# Substitutions in a nanobody modelled against a Streptomyces ANTAR domain-containing protein

The starting design was a 118-residue nanobody directed at an ANTAR domain-containing protein from Streptomyces. All structures were computed, and every statement about binding rests on a prediction rather than a measurement.

Target sequence: MTDDHVHAIQSLAHELARAGDAGAAARNALTSTVDLAKNGEPDTATDDLCHVIAWFRIELTTAQRAELSRLARALGVDDLVDEAGRPTPTWPHRDEPTPGLDTGSI

Starting nanobody: QVQLVESGGGLVQPGGSLRLSCVDSRSEFPITFVNWYRQAPGKERELVAALFVRGIAAYADSVKGRFTISRDNAKNTVYLQMRDLKPEDTAVYYCNLREGKRRSGTPWGQGTQVTVSS

The two are predicted to dock like this:
Amino acid sequence: MTDDHVHAIQSLAHELARAGDAGAAARNALTSTVDLAKNGEPDTATDDLCHVIAWFRIELTTAQRAELSRLARALGVDDLVDEAGRPTPTWPHRDEPTPGLDTGSI
Amino acid sequence: QVQLVESGGGLVQPGGSLRLSCVDSRSEFPITFVNWYRQAPGKERELVAALFVRGIAAYADSVKGRFTISRDNAKNTVYLQMRDLKPEDTAVYYCNLREGKRRSGTPWGQGTQVTVSS
């Protein structure tokens, strides 16, 4: 059940940590995300992962976006990804007022 | 709608310090993600600092070594300690909080003005 999600999060985070020049701060954050999942909090880990990807601007392949979207949907944090599977954290992206409290992009 | 309250801004000389606070008085869930961002007139928003779930902090290059993000879980309050302030730090500062398990409503506030001027 959640063990499959834990393995998927771990695999995705490992892929991201190995990609290109992911810097030490990003790798530390990804390691922390994996620890959350392994400690029985895969929904919190997926939430955290979306924010790590967005903050560090980690580029995802199409397959990685699909997997992140699948995890986010399965674990109840699909508000953090758009239709293409890109993380859309809850902070404003532009200068306009938030038109409603449920928008994923500003 | 849900509101955050940012506070602690003001007018300060270069080299000075300020501590910003961010409070969501309705918090019923653990805060999982925090960031501070700032915006000066006519400029794009700039992400300043983030605090991830396990306390991992990240900072924009422009503020590393000068700013520290932290939280007090007992008070449901997040802080941005700013030291060695420079004129380019002049902006309105906003916080953004993610509360785990909450699916509706993104809290927002009016921001707090920081002005660094000699």

Residues are numbered sequentially along each chain, not by an antibody scheme, and substitutions always refer to the nanobody.

In the starting model, CDR2 lay against the target's helices, with Phe52 packed on target His51, Val52, Trp55 and Phe56. Basic CDR3 residues paired with target Asp43, Asp47, Asp78 and Asp79, while the framework met the target loop around Trp91 and Pro92. This design was the first lead, and each variant was built on and compared with the current lead.

## 1. I56T + R98L

Ile56 in CDR2 packed on target Ala29, while Arg98 in CDR3 formed salt bridges with target Asp47 and Asp79 and touched His51 and Leu80. The pair was predicted to weaken binding greatly. No reliable pose emerged. Leucine cannot pair with aspartates and threonine offers less nonpolar surface, so either could have contributed.

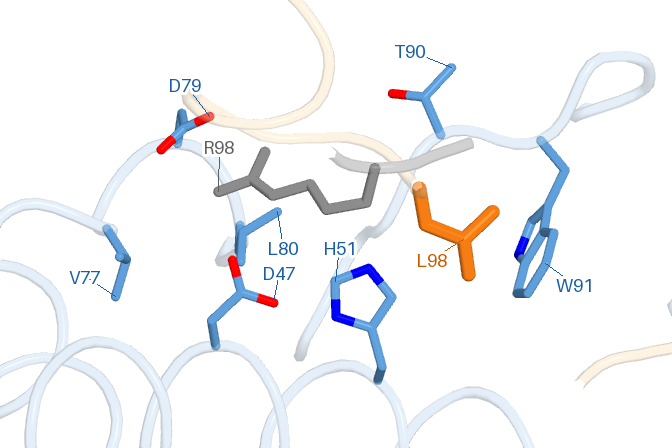
R98L near target Asp47, His51 and Asp79, with the old side chain gray, the new one orange and target residues blue. Dashes in these pictures mark polar contacts in a single prediction; only those that persist from model to model count as bonds in the text.

## 2. N35D + T106G

Asn35 in CDR1 had no consistent target contact, and Thr106 in CDR3 only grazed target Thr90. Predicted binding was sharply reduced. The complex could not be placed with confidence, which such sparse original contacts do not explain.

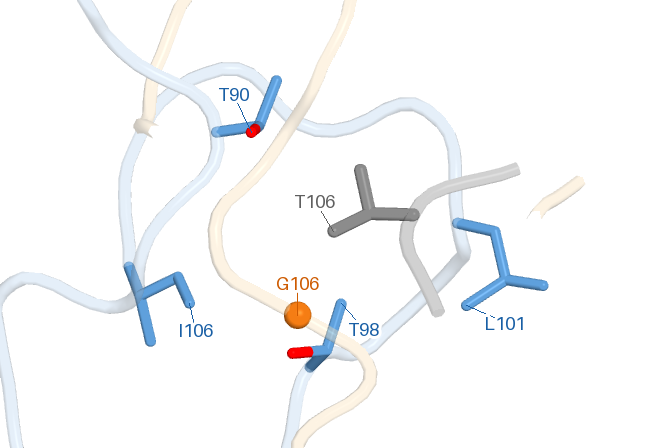
T106G near target Thr90, with the variant overlaid on the lead's pose.

## 3. V53E + K101F

Val53 in CDR2 packed on target Leu36, Thr44 and Asp48, its backbone hydrogen-bonding to Asp48. Lys101 in CDR3 paired with target Asp43. These substitutions were predicted to be severely damaging. The pose was uncertain, possibly because a carboxylate arrived beside Asp48 as a salt bridge was removed.

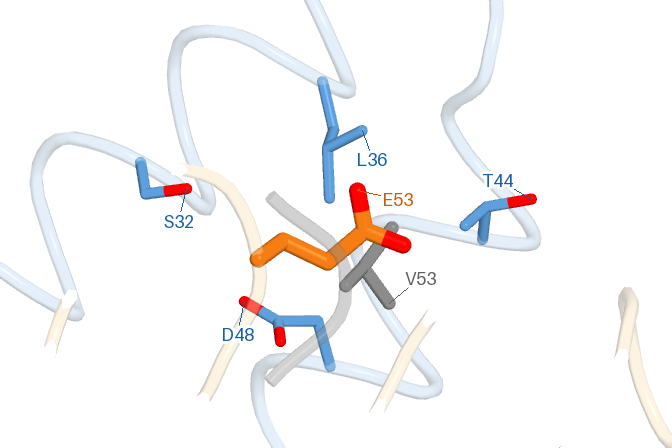
V53E beside target Leu36, Thr44 and Asp48.

## 4. N35H + R54E

Asn35 lacked a regular partner, whereas Arg54 in CDR2 rested on target Ser32 and Leu36. Predicted binding fell steeply. No dependable pose was found. Glutamate may suit this acidic target poorly, although the histidine's effect could not be separated.

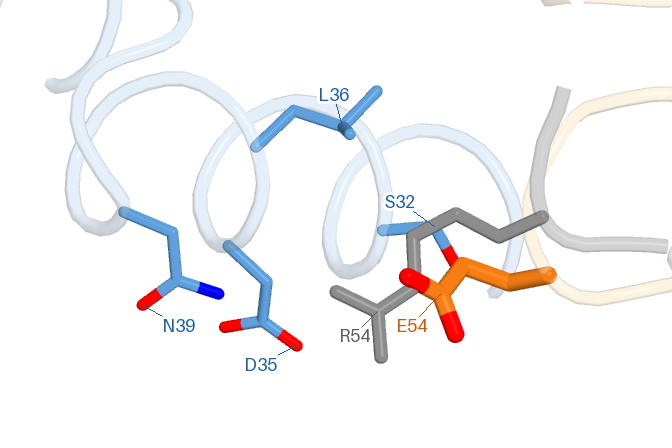
R54E near target Ser32, Asp35 and Leu36.

## 5. A58E + R103S

Ala58 in CDR2 packed on target Trp55 and Phe56. Arg103 in CDR3 paired with target Asp78 and Asp79 and hydrogen-bonded to the Gly76 backbone. The variant was predicted to weaken binding. Glu58 kept the aromatic contacts, but Ser103 only brushed Asp79, and the shifted nanobody lost Val53's hydrogen bond. A charge against aromatic rings, or uncompensated loss of the salt bridges, may have been responsible.

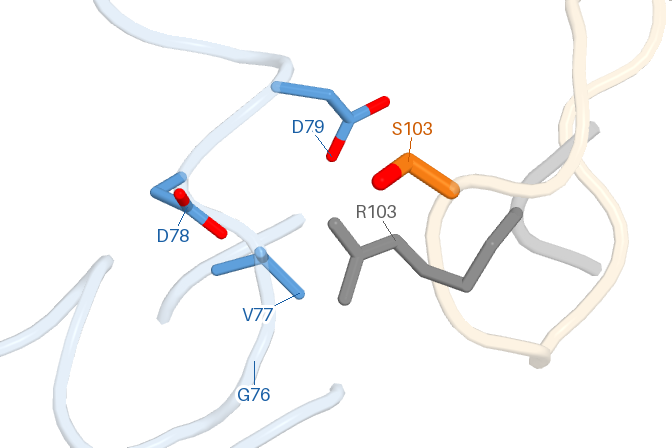
R103S beside target Gly76, Asp78 and Asp79.

## 6. F33Y + N96R

Phe33 in CDR1 packed on target His51, and Asn96 in CDR3 hydrogen-bonded to the backbone of target Thr90. Predicted binding was greatly reduced. The model gave no trustworthy pose. Both replacements are larger and may have crowded the interface.

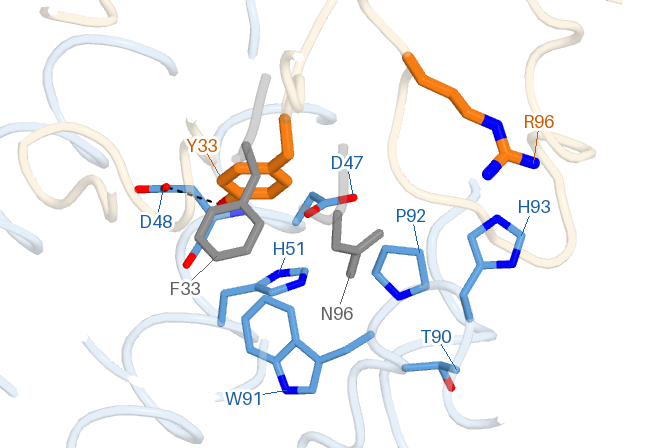
F33Y + N96R near target His51, Thr90 and Trp91.

## 7. T32V + F52D

Thr32 in CDR1 lightly touched target Asp47, while Phe52 sat among target His51, Val52, Trp55 and Phe56. The combination was predicted to be highly damaging. Its pose was unresolved. Replacing a ring with a short, charged side chain on this largely nonpolar patch seems the likelier cause.

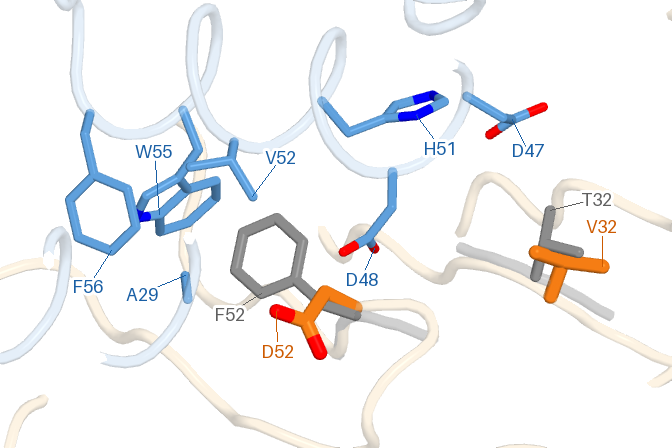
T32V + F52D near target Asp47, His51 and Trp55, with the variant overlaid on the lead's pose.

## 8. R54S + G100F

Arg54 lay on target Ser32 and Leu36, and Gly100 in CDR3 made no lasting contact. Predicted binding was improved, and this variant became the current lead. Ser54 kept Ser32 and hydrogen-bonded to target Asp48, while Phe100 packed on target Asp43, Thr44 and Asp47. Thr32 gained a hydrogen bond to Asp47, although Arg103 lost its salt bridge to Asp79. The ring probably covered unused helix surface, but the serine may have contributed too.

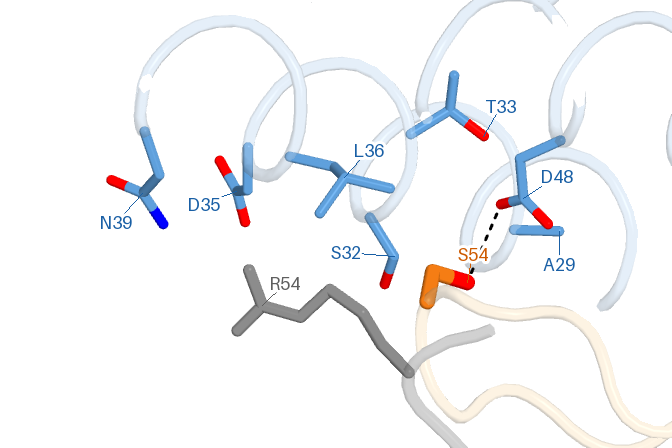
R54S near target Ser32, Leu36 and Asp48.

## 9. N35D + R98G

In the new lead, Asn35 grazed target Trp91, while Arg98 paired with target Asp47 and Asp79 and packed on His51, Leu80 and Thr90. The substitutions were predicted to weaken binding substantially. Asp35 hydrogen-bonded to His51 and Thr90, but Gly98 hardly reached Thr90. The pose shifted, and Thr32 and Arg45 lost hydrogen bonds to the target. The new bonds apparently could not replace the arginine's reach.

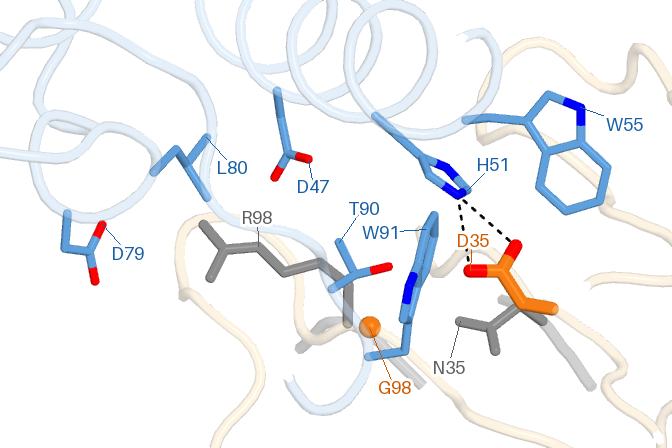
N35D + R98G among target Asp47, His51, Asp79 and Thr90.

## 10. R98V + F100L

Arg98 bridged target Asp47 and Asp79, and Phe100 covered target Asp43, Thr44 and Asp47. A large drop in binding was predicted. Val98 made only marginal contact with target His51 and Thr90, and Leu100 retained just Asp47. Both smaller side chains probably left CDR3 less well anchored.

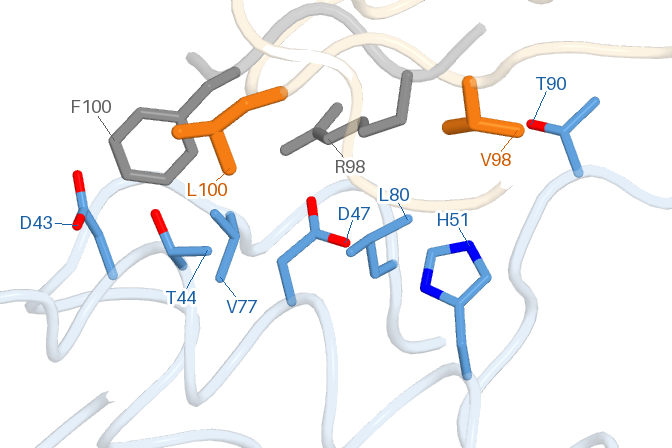
R98V + F100L near target Asp43, Asp47 and His51.

## 11. A58Q + G105P

Ala58 now touched target Trp55, and Gly105 in CDR3 had no stable contact. The pair was predicted to be advantageous and was carried forward in the current lead. Gln58 reached both Trp55 and Phe56, while Pro105 stayed off the target. Phe33 gained packing on Trp55 and Trp108 on target Pro92, though Arg45 lost hydrogen bonds. Glutamine may supply glutamate's reach without its charge, and proline may have stiffened CDR3. Neither was tested alone.

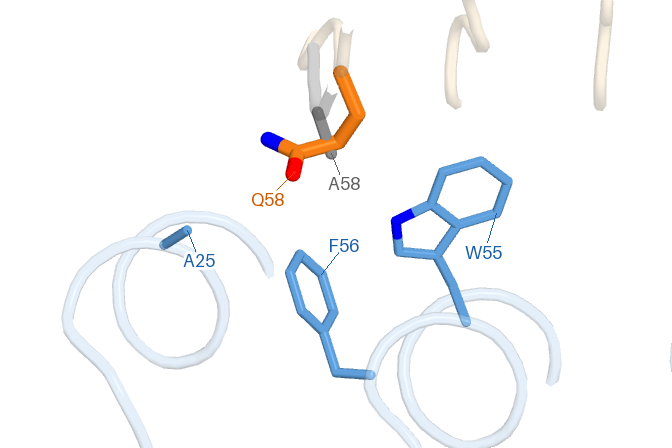
A58Q beside target Ala25, Trp55 and Phe56.

## 12. F52V + R103K

Phe52 still occupied the patch around target Trp55, while Arg103 paired with target Asp78 and packed on Asp79. Predicted binding was much reduced. The nanobody adopted a different pose, with Val52 on target Trp91 and Lys103 paired with target Glu41. Valine was probably too small to hold the original site.

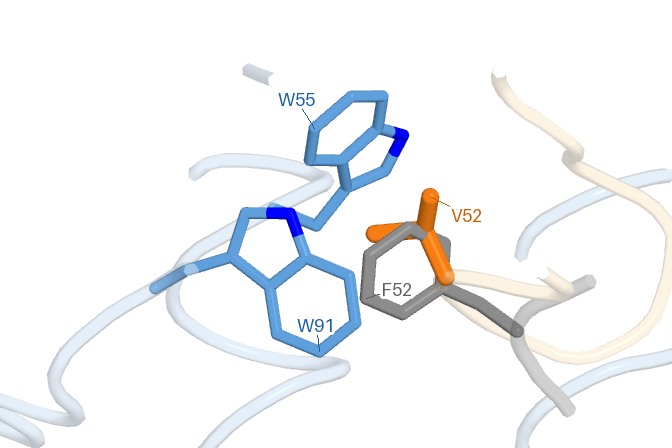
F52V near target Trp55 and Trp91, with the lead overlaid on the variant's pose.

## 13. K101G + R103S

Lys101 formed a salt bridge with target Asp43 and packed on Gly76 and Val77, while Arg103 engaged target Asp78 and Asp79. The substitutions were predicted to strengthen binding, making this the current lead. In a shifted pose, the Gly101 backbone hydrogen-bonded to target Asp47, and Ser103 hydrogen-bonded to target Thr88 and packed on Pro89. Arg98 lost its salt bridge to Asp47. Since R103S also appeared in variant 5, its value probably depended on context, perhaps on glycine letting CDR3 settle differently.

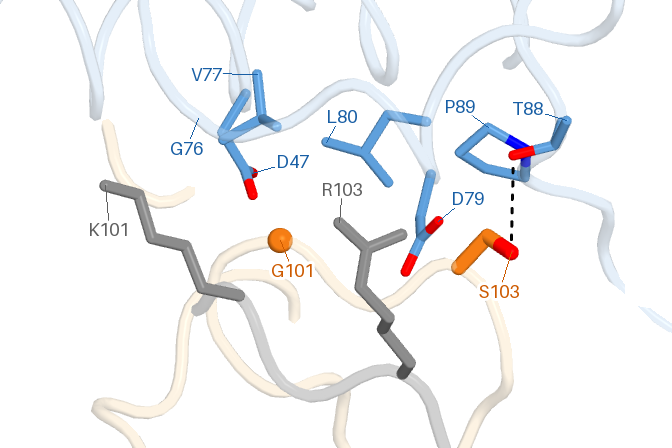
K101G + R103S near target Asp47, Thr88 and Pro89.

## 14. F33N + F52Y

Phe33 now packed on target His51, Trp55 and Trp91, and Phe52 shared the first two of these partners. The variant was predicted to be very damaging. No convincing pose remained. Removing one ring and adding a hydroxyl to the other may have disrupted this aromatic cluster.

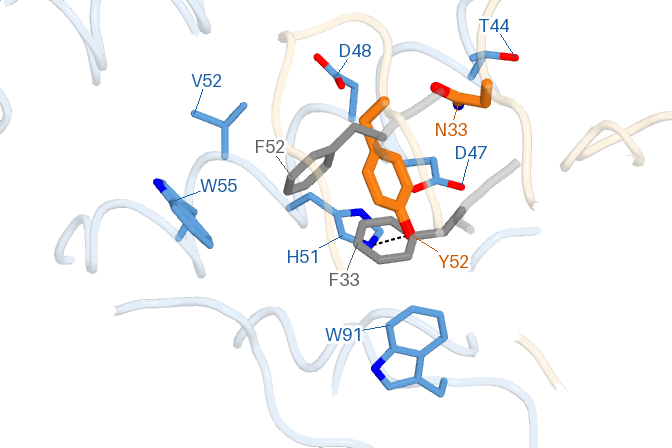
F33N + F52Y near target His51, Trp55 and Trp91.

## 15. F33L + F100L

Phe33 lay in the aromatic cluster, and Phe100 packed on target Asp43, Asp47 and Val77. Predicted binding dropped considerably. Leu33 kept only target Trp91, and Leu100 exchanged Val77 for Thr44. As the pose shifted, Arg98 regained its salt bridge to Asp47 but lost a hydrogen bond to Thr90, and Phe52 left target Phe56. Hydrophobicity without flat rings appeared insufficient.

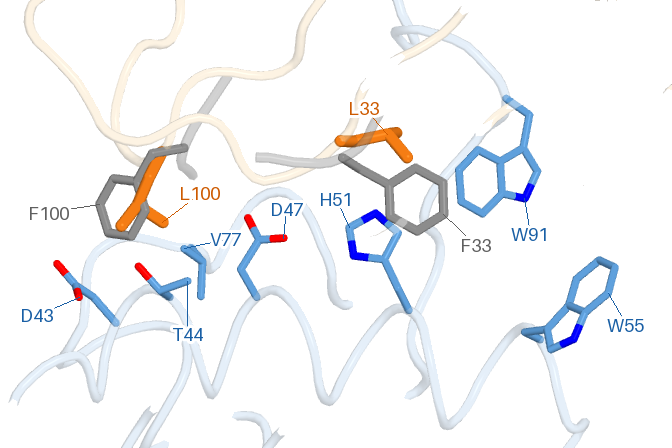
F33L + F100L near target Asp43, Asp47, Trp55 and Trp91.

## 16. F33Y + S54Y

Phe33 contacted target His51, Trp55 and Trp91, and Ser54 sat against target Ser32 and Leu36. The two tyrosines were predicted to weaken binding severely. As with F33Y in variant 6, the pose was indeterminate. There may be no room for a hydroxyl at position 33 or a ring at 54.

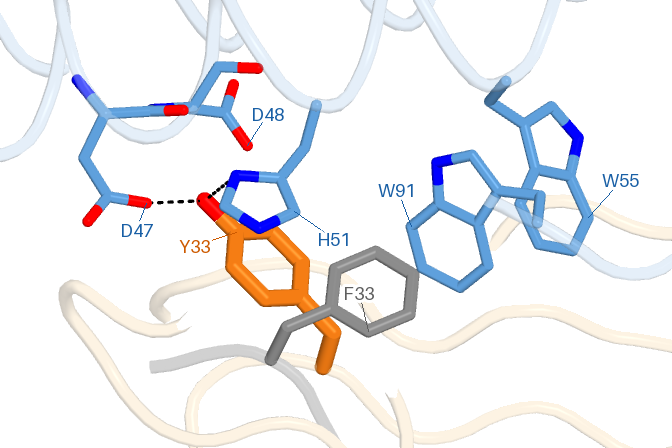
F33Y near target His51, Trp55 and Trp91.

## 17. F100L + R102S

Phe100 rested on target Asp43, Asp47 and Val77, while Arg102 in CDR3 skimmed target Leu80. Predicted binding was strongly reduced. Leu100 lost Val77, and Ser102 scarcely met target Asp79. The shifted pose restored Arg98's salt bridges but cost Tyr37, Arg45 and Leu47 contacts with the target's Pro92–Arg94 loop. F100L has now recurred with different partners, suggesting that the ring mattered.

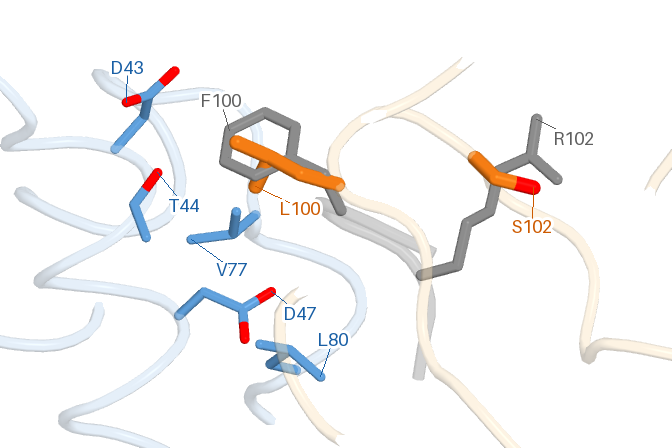
F100L + R102S near target Asp43, Asp47, Val77 and Leu80.

## 18. S54Q + A57P

Ser54 packed on target Ser32 and Leu36, and Ala57 in CDR2 faintly touched target Ser105. This pair was predicted to be heavily damaging. Gln54 kept only Leu36, and Pro57 had no regular contact. The nanobody shifted, taking Phe33 off target Trp55 and Trp91. The longer side chain or proline's backbone constraint may have displaced CDR2.

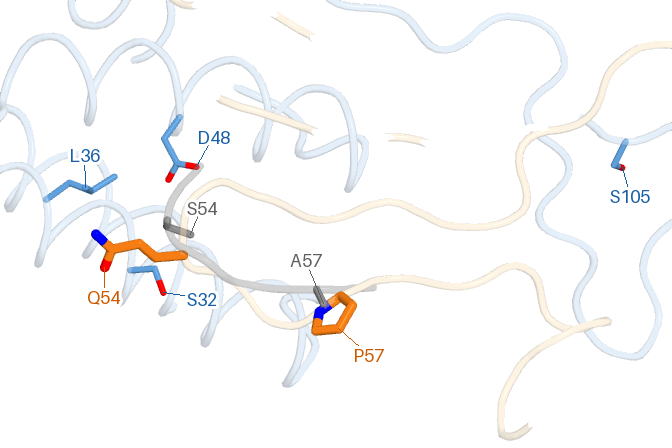
S54Q + A57P near target Ser32, Leu36 and Ser105.

## 19. T32N + V53H

Thr32 packed on target Asp47, and Val53 on target Thr44 and Asp48. Predicted binding was far weaker. His53 added hydrogen bonds to Asp47 and, through its backbone, Asp48, but Asn32 lost contact. In the shifted pose, Phe33 left target Trp55, and Tyr37 and Arg45 lost loop contacts. The local gains apparently came at the expense of the wider fit.

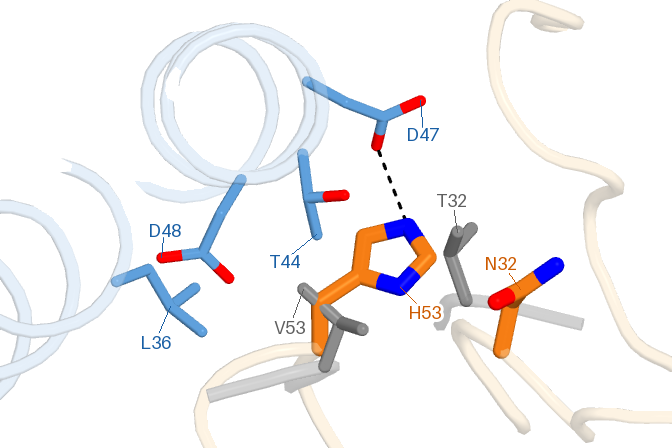
T32N + V53H near target Thr44, Asp47 and Asp48.

## What the predictions favor for this target

The best design was variant 13, carrying R54S + A58Q + G100F + K101G + R103S + G105P. Its interface was modelled with confidence, and its predicted binding was much improved over the start.

Final nanobody: QVQLVESGGGLVQPGGSLRLSCVDSRSEFPITFVNWYRQAPGKERELVAALFVSGIAQYADSVKGRFTISRDNAKNTVYLQMRDLKPEDTAVYYCNLREFGRSSPTPWGQGTQVTVSS

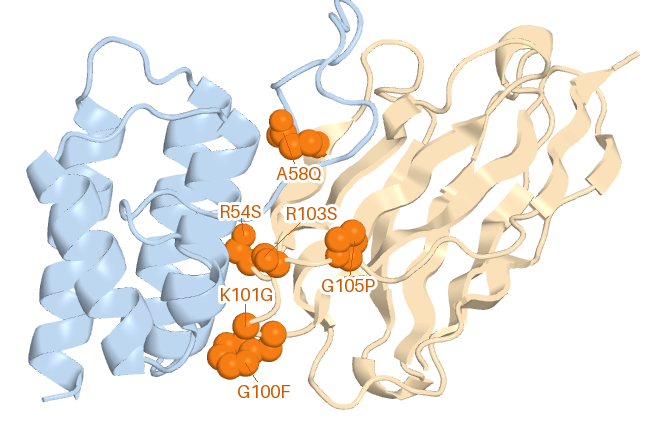
The final complex, with the target pale blue, the nanobody pale orange and side chains differing from the start as orange spheres.

Because substitutions came in pairs, preferences at single positions are inferences. The predictions favor phenylalanines at nanobody positions 33 and 52 against the target's aromatic patch around His51 and Trp55, with neutral Gln58 on Trp55 and Phe56. Compact Val53 and Ser54 suit the neighboring helix surface.

In CDR3, the models favor Phe100 over target Asp43, Asp47 and Val77, and Arg98, which finally bonded to the Thr90 backbone and packed on Trp91. Small residues at 101 and 103 together allow hydrogen bonds to target Asp47 and Thr88. Framework Tyr37, Arg45 and Leu47 hold the target's Pro92–Arg94 loop, and Tyr59 and Lys64 engage target Asp102.

The predictions argue against replacing Phe33, Phe52, Arg98 or Phe100, enlarging positions 53 and 54, or adding acidic residues to CDR2. Salt bridges to this acidic target were not enough by themselves: the favored design gave up several while keeping its aromatic packing and loop contacts.